Q: This site on an archaeal LEA type 2 family protein mixes an exposed strand edge, greasy side chains and charged helices. How can an 81-residue minibinder satisfy all three?

Target: MITGFSILNVEGKIDSSDALARQRFPRLNINIDKVSTAGAKLDVEYTFEADYHDGETKDSKRIGHIKLNGVVEVTESKDETTKVLEKWNKDHVLPINLAEEIINGLNFRCSATGTLVAYSLGLIPPLVISTTKIQEGPQNK

Starting binder: SMELSIRKKGDGIFRVILSYNGKIMLGDVDLNEGLAELNLLPNVSIEDIKAKVREFIKEYEDDDDAKEDVEAAKILLEALQ

A: The structures here are modelled and the outcomes computed from them, not measured. Each mutant builds on the reference, the best design so far.

Q: Binder S1 grazes target D91 and V93, while loop residue G22 hydrogen-bonds backbone to backbone with target I32 and H92. What does S1N+G22Q do?

A: It greatly loosens the predicted interaction, leaving no reliable pose. The loop may need glycine's compactness, though neither substitution is isolated.

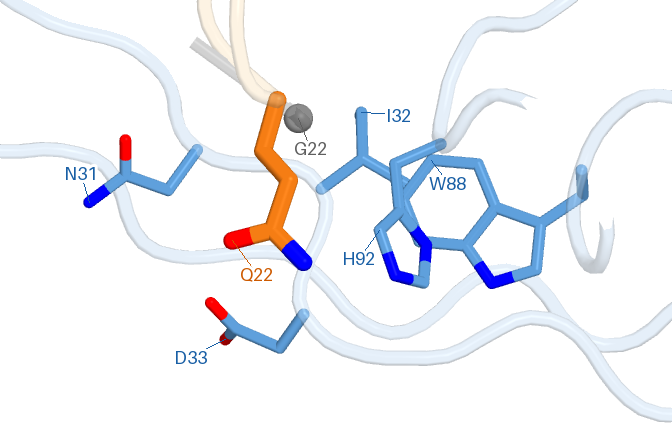
G22Q near target I32 and H92, with old side chains gray, new ones orange and target residues blue. Dashes in these pictures mark polar contacts in a single prediction; a bond that most other predictions lack is treated as absent in the text.

Q: Binder E3 salt-bridges target K87, I17 packs against target I96 and E100, and L26 brushes target I103. True or false: E3R+I17Y+L26I weakens binding.

A: True, the predicted loss is large, and the placement is uncertain. Arginine may repel K87, and tyrosine may crowd the helix.

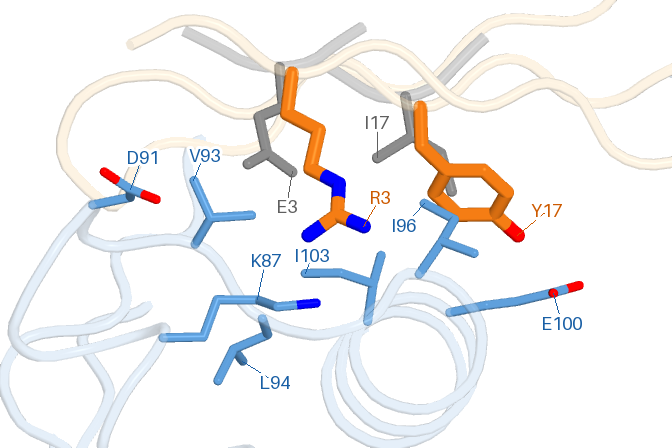
E3R and I17Y near target K87, I96 and E100.

Q: Binder R7 hydrogen-bonds to target N97 and salt-bridges target E100; K23 skims target I30 and N31. Which way does R7K+K23M move binding?

A: Steeply downward in the prediction, with no dependable pose. Lysine keeps the charge but may miss arginine's hydrogen-bonding reach.

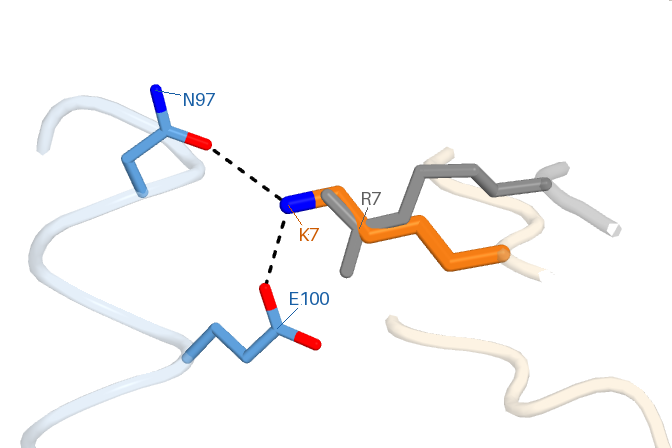
R7K beside target N97 and E100.

Q: Binder S19 rests on target V93, N21 on target H92, and L26 lightly on target I103. What does S19Q+N21K+L26N do?

A: It tightens the predicted interaction and becomes the reference. Q19 keeps V93 and hydrogen-bonds to target L94's backbone, plausibly through its longer reach, while K21 and N26 make only glancing contact. The pose shifts: binder R15 gains a hydrogen bond to target N104, and binder L40 loses its packing. The credit cannot be divided.

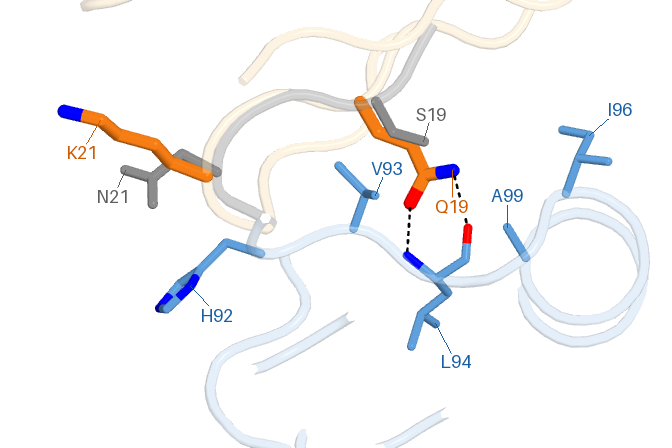
S19Q and N21K near target H92, V93 and L94.

Q: Binder I17 now packs against target I96, E100 and I103, and K21 grazes target N31 and H92. True or false: I17Y+K21L weakens binding.

A: True, predicted binding falls sharply and no convincing pose emerges. Both I17Y mutants fare this way, suggesting too little room for a ring.

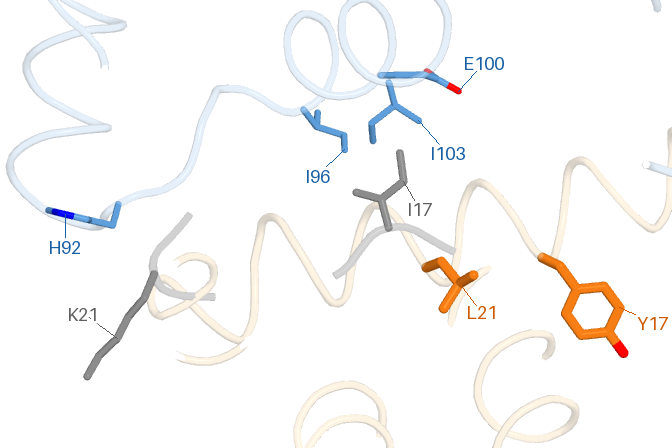
I17Y and K21L, laid onto the earlier pose, near target H92, I96 and I103.

Q: Binder R15 bonds to target E100 and N104, and loop residue L41 leans on target N29. Which way does R15F+L41A move binding?

A: Far downward, by prediction, without a trustworthy pose. Phenylalanine can supply neither of arginine's polar bonds, a likely cost.

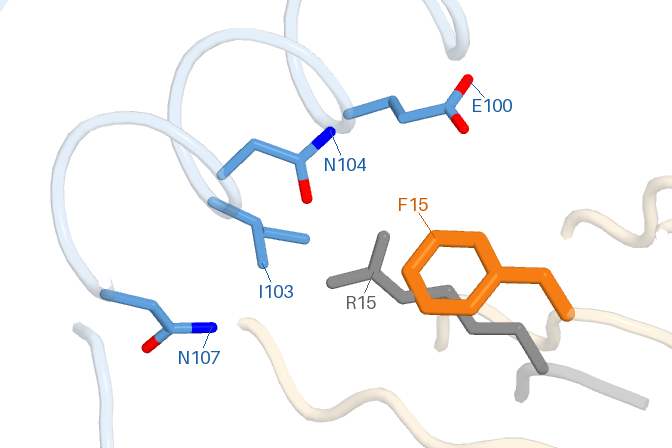
R15F beside target E100 and N104.

Q: Binder I24 pairs with target I30's backbone and packs against target I32 and I103; helical I49 has no steady target contact. What does I24L+I49V do?

A: It tightens the modelled interaction, and both substitutions carry forward. In a shifted pose, L24 keeps those contacts and adds packing against I30, while V49 stays off the interface. Leucine's branching may suit this hydrophobic patch better.

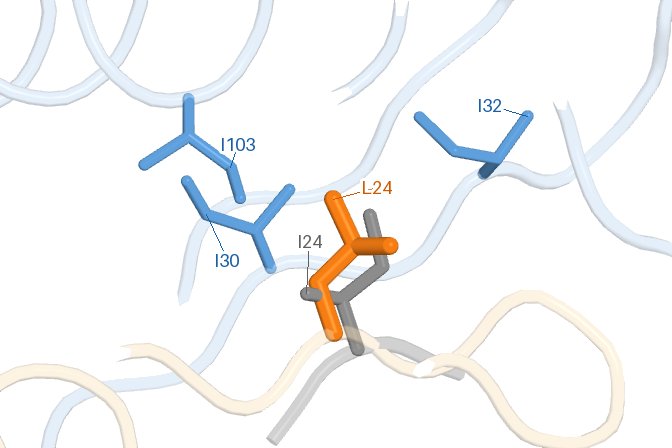
I24L among target I30, I32 and I103.

Q: Binder E3 pairs with target K87, R15 with target E100 and N104, and L40 now nestles against target L28, N29, I30 and I103. True or false: E3S+R15H+L40H weakens binding.

A: True, and heavily so in the model. The pose moves, S3 keeps only target V93, H15 loses steady contact, and H40 merely brushes target R27. Losing two salt bridges and a hydrophobic contact patch probably adds up.

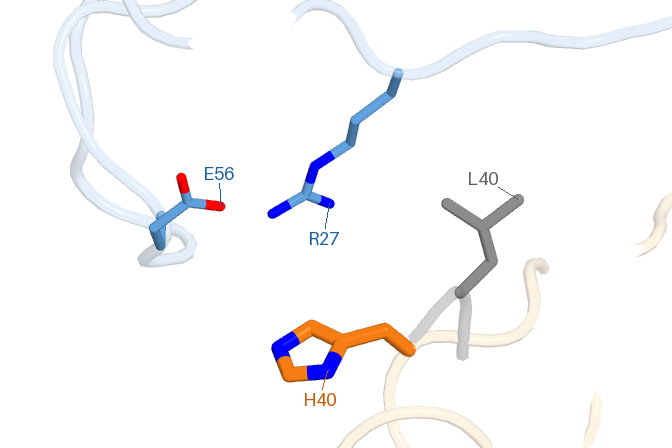
L40H near target R27 and E56, with the old binder laid onto the new pose.

Q: On the binder's third strand, N26 packs against target I103 and D28 hydrogen-bonds to target T131. Which way does N26R+D28A move binding?

A: Predicted binding drops sharply. R26 adds a hydrogen bond to target N104, but A28 lets go of T131, and binder R7 and R15 lose packing. Placing another arginine near R15 may unsettle it.

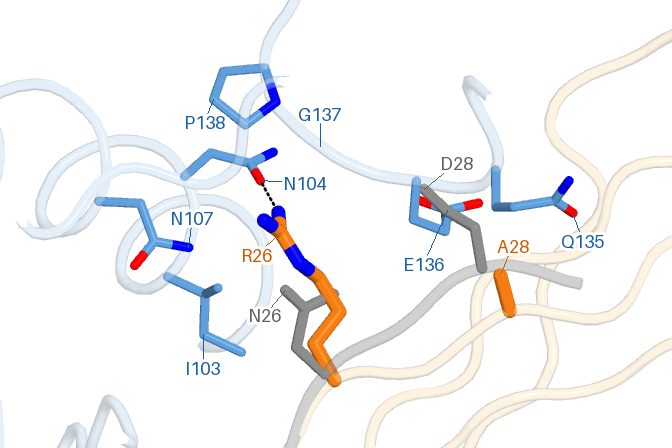
N26R and D28A, with target I103, N104 and N107.

Q: Binder R15 holds target E100 and N104, A36 lacks steady contact, and L40 covers target L28 and I30. What does R15Q+A36V+L40A do?

A: It loosens the computed interaction greatly. Q15 and A40 only graze their partners, and V36 adds no contact. Lost charge and lost bulk probably both matter.

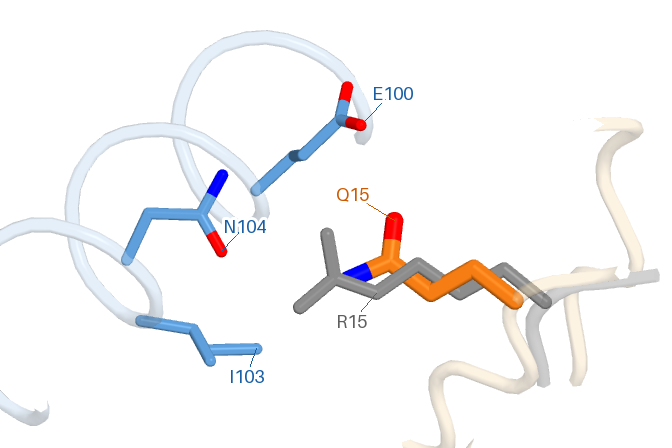
R15Q near target E100, I103 and N104.

Q: Binder R15 has those same partners, D28 bonds to target T131, and L41 now pairs with target L28's backbone. True or false: R15Q+D28T+L41I weakens binding.

A: True, the predicted loss is clear, though less severe. Q15 retains the N104 bond without the salt bridge, T28 loses T131, and I41 just brushes target N29. Keeping L40 may soften the loss.

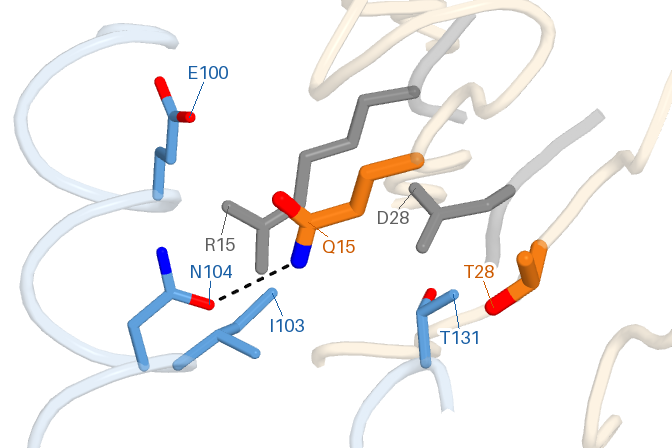
R15Q and D28T with target E100, N104 and T131.

Q: Binder E3 salt-bridges target K87, E37 touches target T131, and L38 has no steady partner. Which way does E3A+E37M+L38F move binding?

A: Strongly downward in the prediction, with the pose unresolved. Alanine cannot pair with K87, although the fourth-strand substitutions could also disturb the fold.

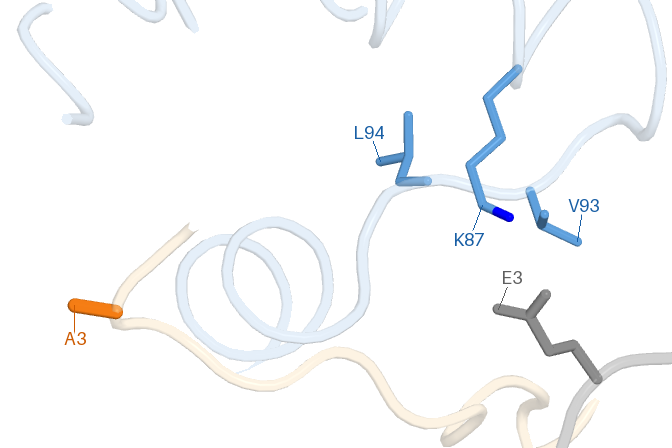
E3A, laid onto the earlier pose, near target K87 and V93.

Q: Binder Q19 bonds to target L94's backbone, E33 touches target K133, and A36 is off the interface. What does Q19K+E33Q+A36M do?

A: The predicted interaction loosens drastically, and no credible pose remains. Lysine cannot accept hydrogen bonds as glutamine can, which may matter beside a backbone.

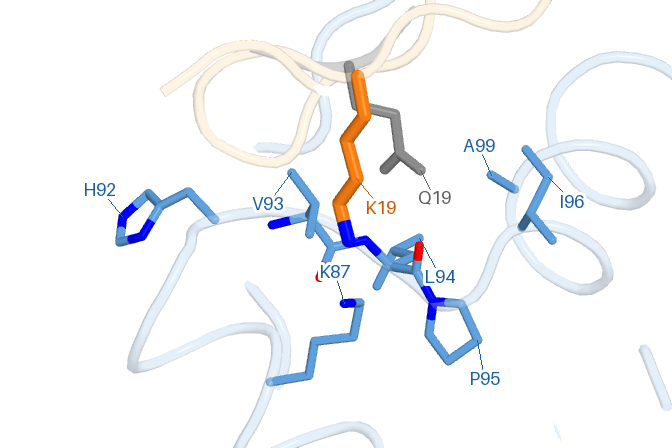
Q19K, laid onto the earlier pose, near target V93 and L94.

Q: Binder E33 lies against target K133, and L35 makes no lasting contact. True or false: E33K+L35K weakens binding.

A: False; predicted binding is roughly equal, so the reference stays. The pose shifts and neither lysine steadily engages the target, suggesting that the K133 contact is dispensable.

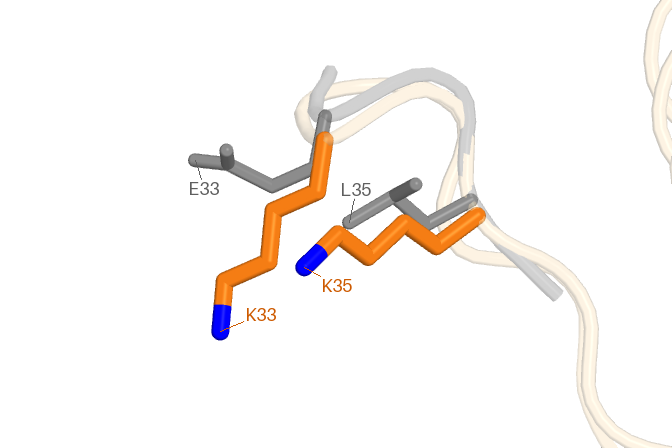
L35K and E33K, with the old binder laid onto the new pose and no target residue close enough to draw.

Q: Binder L41 pairs with target L28's backbone, and helical A73 has no steady target contact. Which way does L41A+A73G move binding?

A: Upward in the prediction, making this the reference. A41 only skims target N29, G73 stays off the interface, and binder R7 loses its salt bridge to target E100. The contacts do not explain the gain, but it points to R15F as the likelier liability in R15F+L41A.

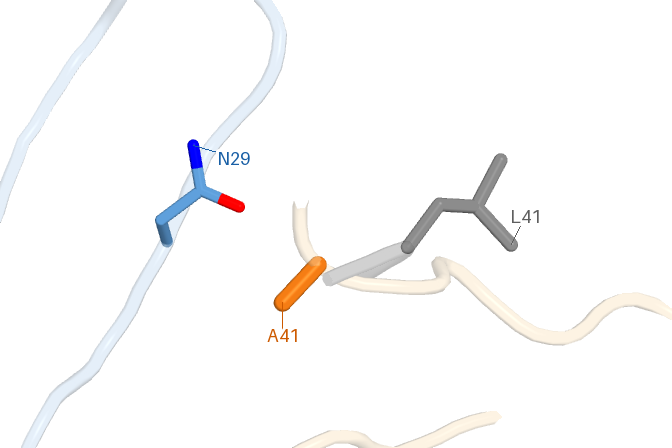
L41A beside target N29, with the old binder laid onto the new pose.

Q: Binder Q19 bonds to target L94, K21 grazes target H92, and L24 engages target I30, I32 and I103. What does Q19S+K21N+L24I do?

A: It greatly loosens the predicted interaction. In a shifted pose, S19 loses L94, N21 remains marginal, and I24 loses both packing and backbone pairing with I30. These reversions support the joint value of the earlier substitutions.

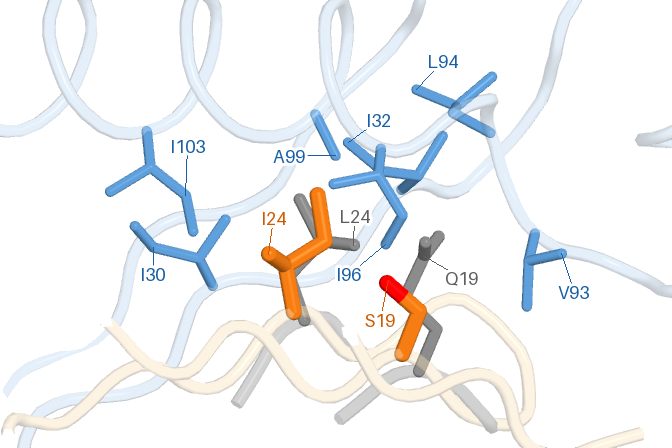
L24I and Q19S near target I30, I32, V93 and L94.

Q: Which design is best overall?

A: The one carrying S19Q+N21K+I24L+L26N+L41A+I49V+A73G. Its interface is confidently modelled, and its predicted binding is far better than the starting design's.

Final binder: SMELSIRKKGDGIFRVILQYKGKLMNGDVDLNEGLAELNLAPNVSIEDVKAKVREFIKEYEDDDDAKEDVEAGKILLEALQ

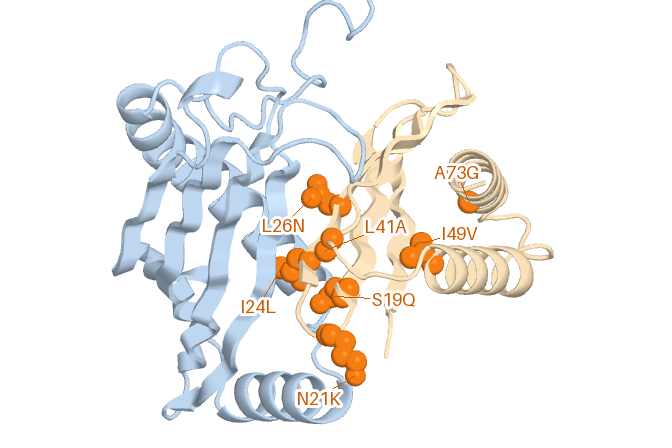
The final complex, with the target pale blue, the binder pale orange and side chains differing from the start as orange spheres.

Q: What does this target want from a binder?

A: The predictions favor an aliphatic centre, with binder I17 against target I96 and I103, and L24 against target I30, I32 and I103. Binder G22 and L24 supply backbone pairing along the target's strand edge. Around them, the favored polar partners are acidic E3 for target K87, R7 for target N97, R15 for target E100 and N104, and the Q19 amide for target L94's backbone.

Binder position 41 can be small, and positions 33 and 35 tolerate lysine. The predictions discourage a ring at 17, a side chain at 22, removing the charge at 3 or 15, and replacing L40 or D28. Every mutant combines substitutions, so these individual preferences remain inferences.